Editing a nanobody against a clostridial LysR-type domain

The target was an HTH LysR-type domain-containing protein from Clostridia, and the sequence used may be just one domain of it. The binding site was mostly helical, with nonpolar side chains set among acidic and basic ones.

Target sequence: MQIKFKLWIENDDGELIIGEGLLKLLLAIKETGSISKASKKLDMSYRTAWGKLKKVEDRLDCNLIEKKSGGESGGGTTLTHNGEKLLENYINLYDKTDNFVQKQFLDLLETTDLCE

Starting nanobody, 120 residues: EVQLVESGGGLVQPGGSLRLSCAASGFAIRFYYMAWFRQAPGKEREFVAESDPFGDTKYGASVVGRFTMSRDDSKNTVYLQMNSLRAEDTAVYYCAAGLSSSSESNYRYWGQGTLVTVSS

Structure prediction before any mutation:
Amino acid sequence: MQIKFKLWIENDDGELIIGEGLLKLLLAIKETGSISKASKKLDMSYRTAWGKLKKVEDRLDCNLIEKKSGGESGGGTTLTHNGEKLLENYINLYDKTDNFVQKQFLDLLETTDLCE
Amino acid sequence: EVQLVESGGGLVQPGGSLRLSCAASGFAIRFYYMAWFRQAPGKEREFVAESDPFGDTKYGASVVGRFTMSRDDSKNTVYLQMNSLRAEDTAVYYCAAGLSSSSESNYRYWGQGTLVTVSS
């Protein structure tokens, strides 16, 4: 038996900042250097991917993506420093949360006669 | 504490098969690029395979068509199925994890390795 959970962060107004969906989008942009390629990799439209990014950037009042330098090859996209930090911090938080949740679940099974 | 622990190495005849496993602890592999590298005696470390967090895999040219990498996020484990093994596949096989693709500097965590020997 395994426990599963979802982790997402909201602002004080209850609006989404980051969950698994935006995390994977940022990962895909970092990998591909392109919002268009990233959206295809995640089986979503470019408009949906762009819309998600713009909403979160507005909510944070900072940029998560930026134009890649060397624009002679027709512009690309990379993560800003803030985008990189958000990505890394979410993963670190997820890992710590997962370790804690697994520990608590095992302790629950030891102290509870589930299905007596 | 973060660990990657490879297993499944051994001695096998040319044309045989082996399945390597890499169990991760201290982090969840679901958001990581997981990879296999190998190093034969006296040679540089060589990229073998990579599984990205999106369900895609890449293979080194010397193993494509013969090796299959998979991941099981629920068991926090990756696998390398090695078929049609050849003498030149003899190496120590390493599991690695990182947050971006296949540049060797991008892999944050490394296992100790498991020895695969292919000989008649």

All structures and verdicts on binding here came from computed predictions, and none was measured. Numbering runs sequentially along each chain, without an antibody scheme. Each variant was built on the best design so far, called the working design.

At the start, the nanobody's CDR1 lay against the target's Glu20, Leu23, Tyr90, Ile91, Tyr94 and Asp95. CDR2 covered a patch from the target's Lys24 to Leu42, while CDR3 reached the target's Glu31, Glu88 and Ile91.

1. Leucine in place of Phe31, isoleucine in place of Pro53 and glutamate in place of Leu99 were together predicted to reduce affinity sharply. Phe31 in CDR1 had nestled among the target's Glu20, Leu23, Tyr90, Ile91 and Tyr94. Leu99 in CDR3 had touched the target's Ile91, while Pro53 in CDR2 only grazed the surface. The variant could not be placed reliably, but losing the ring and putting a charge beside a nonpolar residue were both plausible costs.

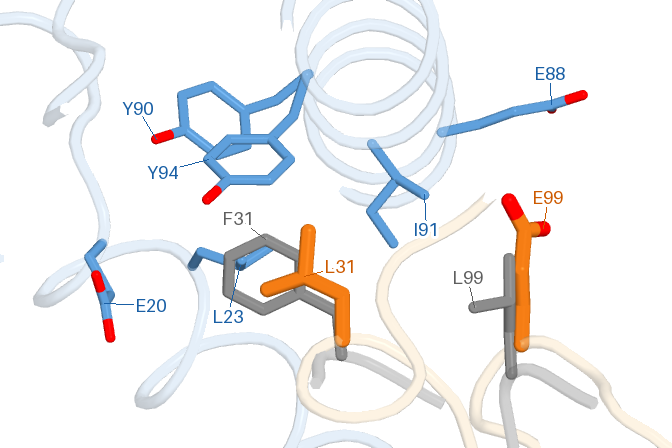
Leucine in place of Phe31 and glutamate in place of Leu99 near the target's Leu23, Ile91 and Tyr94, with old side chains gray, new ones orange and target residues blue. Dashes in these pictures mark polar contacts in a single prediction; some don't hold up in repeat predictions, and the text doesn't count them.

2. With arginine in place of Phe54, alanine in place of Asp56 and tyrosine in place of Leu99, the variant was expected to come out far behind the working design. Phe54 in CDR2 had rested against the target's Lys24, Leu27, Ala28, Lys41 and Leu42, and Asp56 had formed a salt bridge with that same Lys41. No dependable pose emerged. Adding a positive charge near two lysines while removing an acid may have hurt, as may crowding the target's Ile91 with tyrosine.

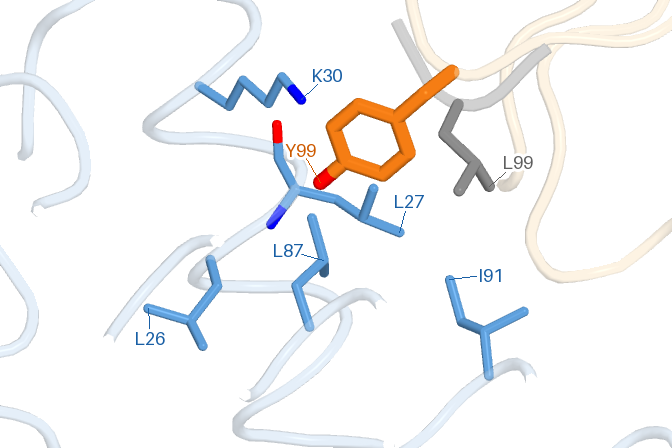
Tyrosine in place of Leu99, laid onto the earlier design's pose, near the target's Leu27, Lys30 and Ile91.

3. Tyrosine in place of Arg30, glycine in place of Asp52 and methionine in place of Phe54 amounted to a predicted loss for binding. Arg30 in CDR1 had paired with the target's Glu20 and hydrogen-bonded to its Tyr94, while Asp52 in CDR2 had paired with the target's Lys41. The edits therefore removed two charged partners and an aromatic ring at once. With the new pose uncertain, their shares could not be separated.

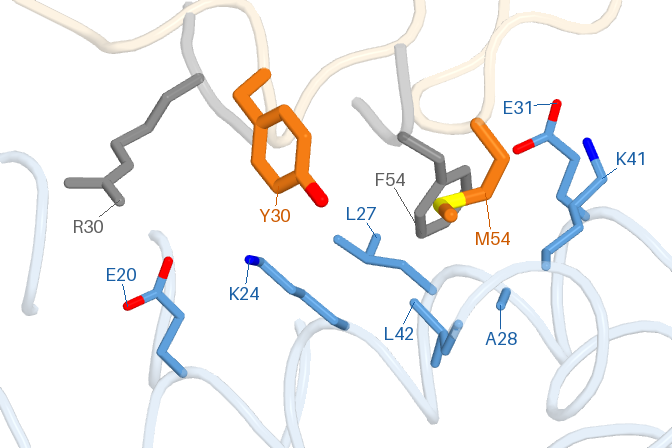
Methionine in place of Phe54 and tyrosine in place of Arg30, with the target's Glu20, Leu27, Lys41 and Leu42.

4. When tryptophan in place of Phe31, valine in place of Phe54 and tryptophan in place of Arg108 were introduced, modelled binding weakened greatly. There was no trustworthy pose to inspect. Tryptophan may have been too bulky for the space around the target's Leu23 and Tyr94, and valine too short to cover its Leu27 and Leu42. The CDR3 edit also removed the charge that had paired with the target's Glu88.

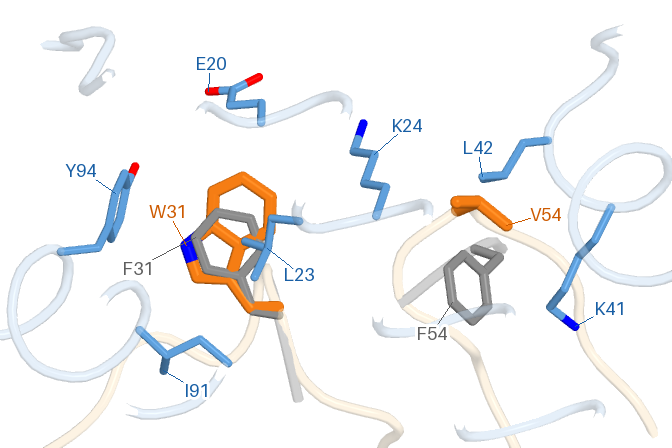
Tryptophan in place of Phe31 and valine in place of Phe54, with the target's Leu23, Lys41, Leu42 and Tyr94.

5. Methionine in place of Tyr32, glutamine in place of Asp52 and asparagine in place of Ser101 were predicted to be highly detrimental to binding. Tyr32 in CDR1 had leaned on the target's Ile91 and hydrogen-bonded to its Asp95, and Ser101 in CDR3 had hydrogen-bonded to the target's Glu31. The variant's placement was unresolved. Still, methionine has no hydroxyl to donate a hydrogen bond and glutamine has no charge to offer the target's Lys41, so lost polar pairings were a possible cause.

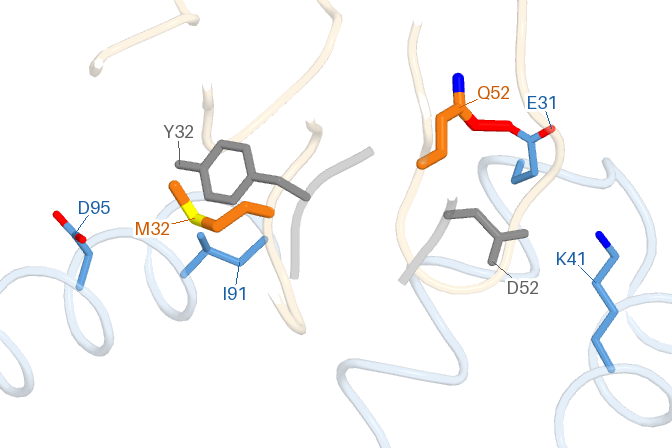
Methionine in place of Tyr32 and glutamine in place of Asp52, with the target's Lys41, Ile91 and Asp95.

6. Taken alone, isoleucine in place of Phe27 gave a variant predicted to bind more tightly, and it became the working design. The phenylalanine in CDR1 had only brushed the target's Asp95, whereas isoleucine sat firmly against it. The compact, branched side chain probably fitted this spot better. The gain came even though the binder's Phe31 lost touch with the target's Tyr90 and the binder's Arg30 moved near the like-charged target Lys24.

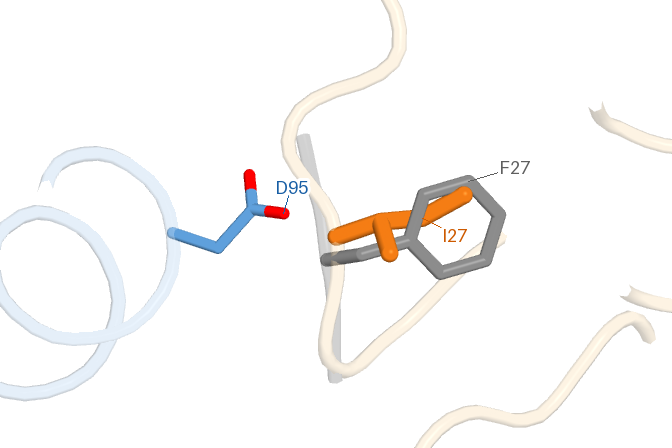
Isoleucine in place of Phe27 beside the target's Asp95.

7. Asparagine in place of Ser100 was predicted to leave affinity about the same. Both small polar residues lay against the target's Lys30 from CDR3, and the amide gained no new partner. The working design kept serine.

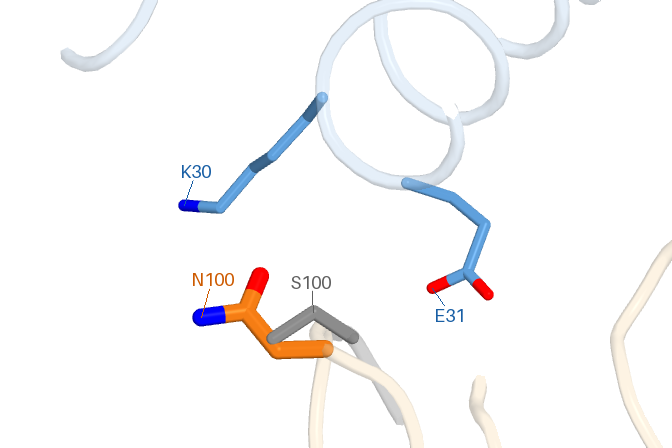
Asparagine in place of Ser100 near the target's Lys30 and Glu31.

8. Lysine in place of Gly26, valine in place of Ala28 and serine in place of Asn106 came out ahead in the predictions, and all three were carried forward. Valine kept alanine's contact with the target's Tyr94 and its backbone hydrogen bond to the target's Asp95, and also reached the target's Asp98. Position 26 still only skimmed the target, and position 106 in CDR3 had no lasting contact either way. The binder's Arg30 moved off the target's Lys24 and stopped stacking against its Tyr94. Valine's extra surface was the most visible explanation, though it was not isolated.

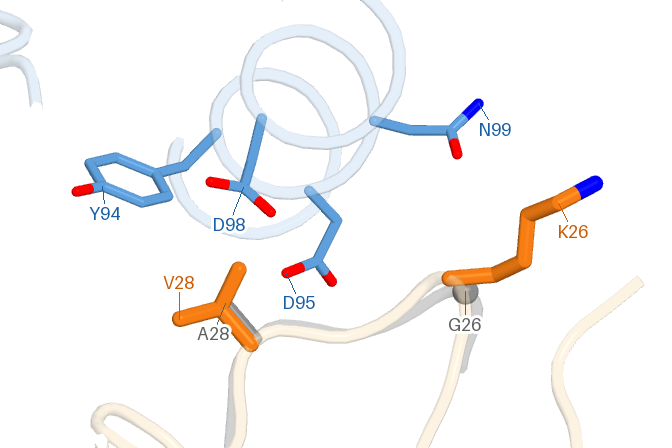
Valine in place of Ala28 and lysine in place of Gly26, with the target's Tyr94, Asp95, Asp98 and Asn99.

9. Proline in place of Phe31, asparagine in place of Asp52 and alanine in place of Ser100 were a large predicted loss for binding. Ser100 had been only marginally in contact with the target's Lys30, so the other two edits were likelier causes, although no reliable pose confirmed this. Proline removes the aromatic ring and constrains the loop's backbone. Asparagine keeps aspartate's shape but lacks the charge that had paired with the target's Lys41.

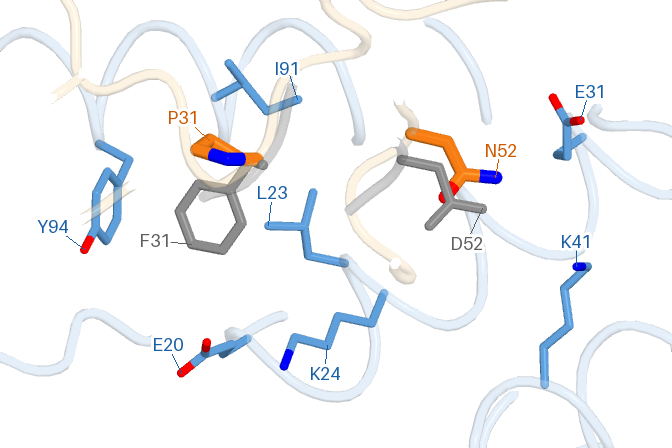
Proline in place of Phe31 and asparagine in place of Asp52, with the target's Leu23, Lys41, Ile91 and Tyr94.

10. With arginine in place of Tyr32, histidine in place of Phe54 and threonine in place of Ser100, computed binding weakened. Arginine traded tyrosine's hydrogen bond to the target's Asp95 for a salt bridge and gave up the target's Ile91. Histidine kept most of phenylalanine's neighbours but met the target's Lys24 through a hydrogen bond to its backbone. Threonine rested against the target's Lys30, and the binder's Phe31 lost contact with the target's Lys24. The contacts did not clearly explain the loss, though a polar ring may have suited the leucine-lined patch poorly.

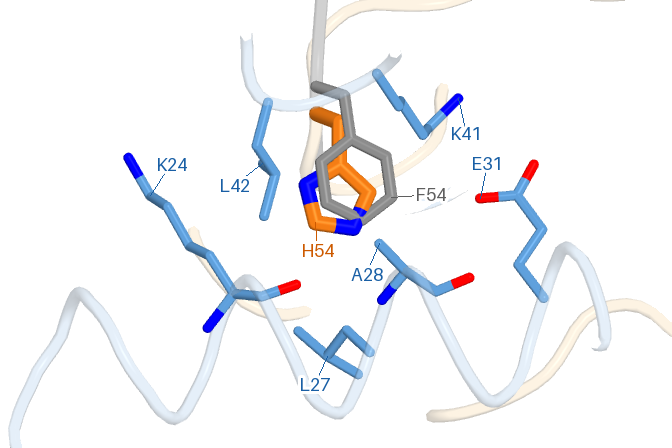
Histidine in place of Phe54 among the target's Lys24, Leu27, Ala28, Lys41 and Leu42.

11. Alanine in place of Val28, isoleucine in place of Arg30 and arginine in place of Tyr32 were together predicted to be neutral for binding. Alanine no longer reached the target's Asp98. Isoleucine lay against the target's Tyr94 but lost arginine's hydrogen bond to it and the salt bridge to the target's Glu20. Meanwhile, Arg32 paired with the target's Asp95, and the binder's Phe31 regained the target's Tyr90. Gains and losses may have cancelled, and none of the edits was kept.

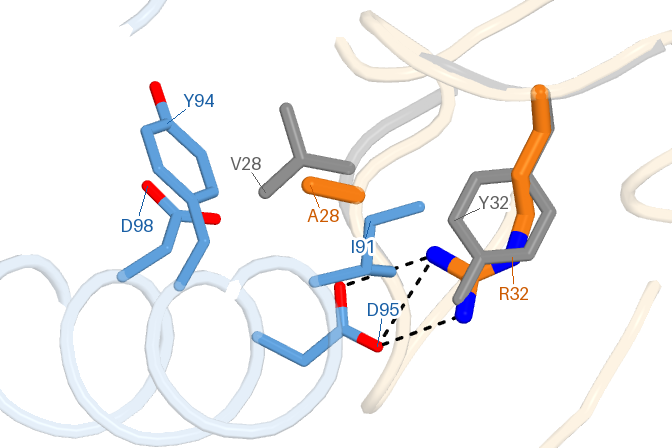
Alanine in place of Val28 and arginine in place of Tyr32, with the target's Ile91, Tyr94, Asp95 and Asp98.

12. The variant with proline in place of Tyr32, leucine in place of Tyr33 and isoleucine in place of Leu99 was expected to bind far less tightly. The two CDR1 tyrosines had covered the target's Ile91, Asp95 and Glu31, and Leu99 had shared that Ile91. The modelling settled on no convincing pose. Proline could offer no hydrogen bond to the acid and may have distorted the loop, but the other edits could also have contributed.

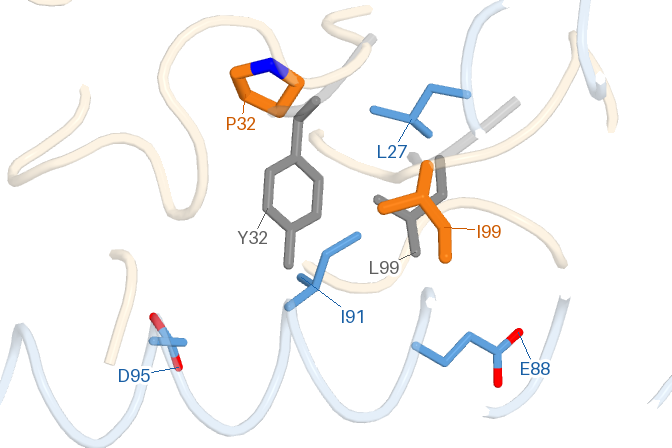
Isoleucine in place of Leu99 and proline in place of Tyr32, with the target's Leu27, Ile91 and Asp95.

13. Threonine in place of Val28, leucine in place of Phe54 and arginine in place of Ser100 were predicted to reduce affinity greatly. Leucine held only the target's Ala28 and Lys41, letting go of its Lys24, Leu27 and Leu42. Threonine added a hydrogen bond to the target's Asp95 but lost its Asp98, and arginine lay against the target's positively charged Lys30. Elsewhere, the binder's Ser101 lost its hydrogen bond to the target's Glu31, the binder's Asp52 drew near that same acid, and the binder's Phe31 left the target's Lys24. Poorer coverage at position 54 was probably part of the damage.

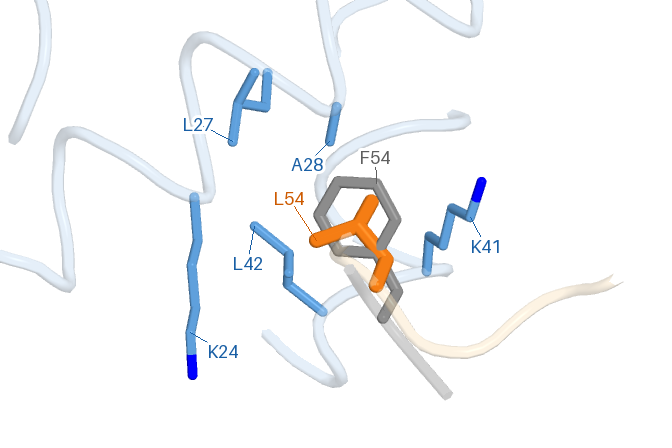
Leucine in place of Phe54, with the target's Lys24, Leu27, Ala28, Lys41 and Leu42.

14. Tyrosine in place of Phe31 came out level with the working design in the predictions and was not adopted. The ring stayed against the target's Glu20, Leu23, Ile91 and Tyr94, adding a hydrogen bond to that Glu20 but losing the target's Lys24. A hydroxyl must shed water to make such a bond, which may explain the lack of net gain.

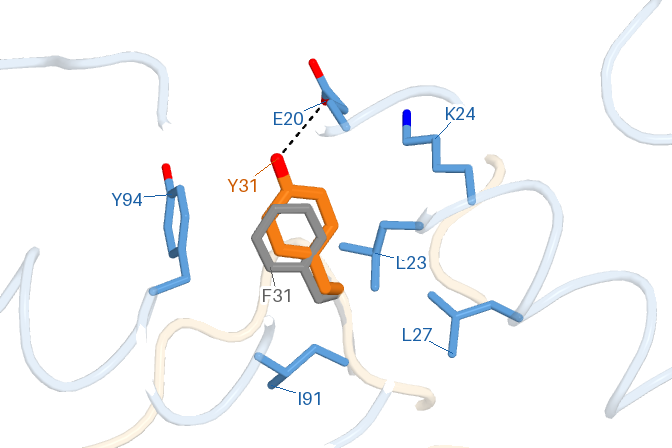
Tyrosine in place of Phe31 among the target's Glu20, Leu23, Ile91 and Tyr94.

15. Lysine in place of Arg30, arginine in place of Tyr32 and lysine in place of Arg108 were a predicted gain for binding, and this became the working design. Lys30 in the binder kept the salt bridge to the target's Glu20, though not the hydrogen bond to its Tyr94. Arg32 again gave up the target's Ile91 and paired with its Asp95. Arg108 had by now been only just touching the target's Glu88, and lysine made no stable contact. Pairing both target acids at once may have helped. Since Arg32 had also appeared in a weaker and a level variant, it could not take the credit alone.

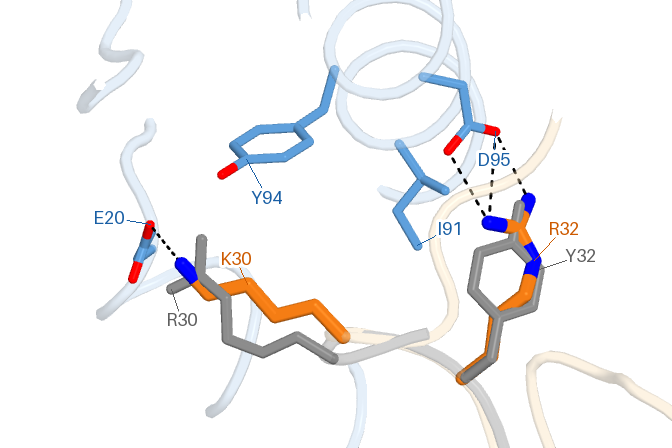
Lysine in place of Arg30 and arginine in place of Tyr32, with the target's Glu20, Tyr94 and Asp95.

16. When tyrosine in place of Phe31 was introduced into this new background, predicted binding stayed about the same. Tyrosine again hydrogen-bonded to the target's Glu20, this time picking up its Lys24 while losing its Tyr90 and Ile91. That looked like an even trade, and phenylalanine stayed.

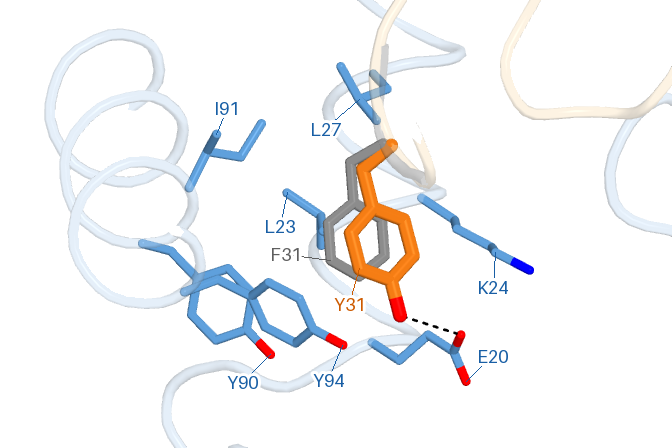
Tyrosine in place of Phe31, with the target's Glu20, Leu23, Lys24, Tyr90, Ile91 and Tyr94.

The best design was variant 15, which carried Lys26, Ile27, Val28, Lys30, Arg32, Ser106 and Lys108. It was predicted to bind far better than the start, with moderate confidence in the modelled interface.

Final sequence: EVQLVESGGGLVQPGGSLRLSCAASKIVIKFRYMAWFRQAPGKEREFVAESDPFGDTKYGASVVGRFTMSRDDSKNTVYLQMNSLRAEDTAVYYCAAGLSSSSESSYKYWGQGTLVTVSS

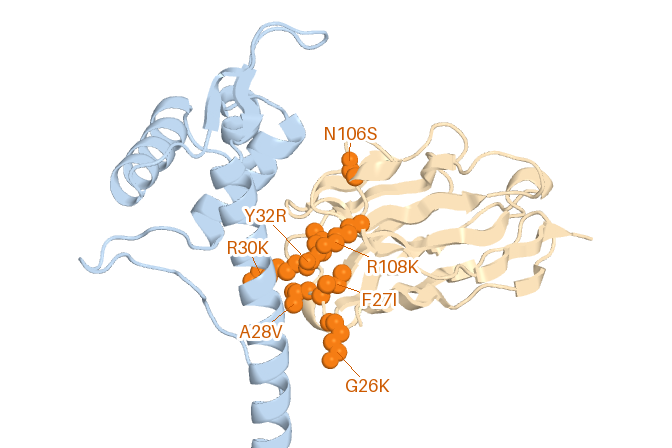
The whole final complex, with the target pale blue, the binder pale orange and side chains that differ from the start as orange spheres.

For this target, the predictions favored two aromatic anchors surrounded by matching charges. Binder position 31 suited phenylalanine or tyrosine against the target's Leu23 and Tyr94, and position 54 suited phenylalanine across the target's Leu27, Ala28 and Leu42. The best design put positive side chains at 30 and 32 for the target's Glu20 and Asp95, and aspartates at 52 and 56 for its Lys41. Branched nonpolar residues at 27 and 28 covered the target's Tyr94, Asp95 and Asp98, with isoleucine at 27 the only gain traced to a single edit. The binder's Leu99 met the target's Ile91, and its Tyr33 and Ser101 met the target's Glu31.

The predictions disfavored every variant that replaced Phe54, Asp52 or Leu99, put leucine, tryptophan or proline at 31, or put proline in CDR1 at 32. Those edits always came in groups, so they are best read as risks to avoid, with their individual costs unknown.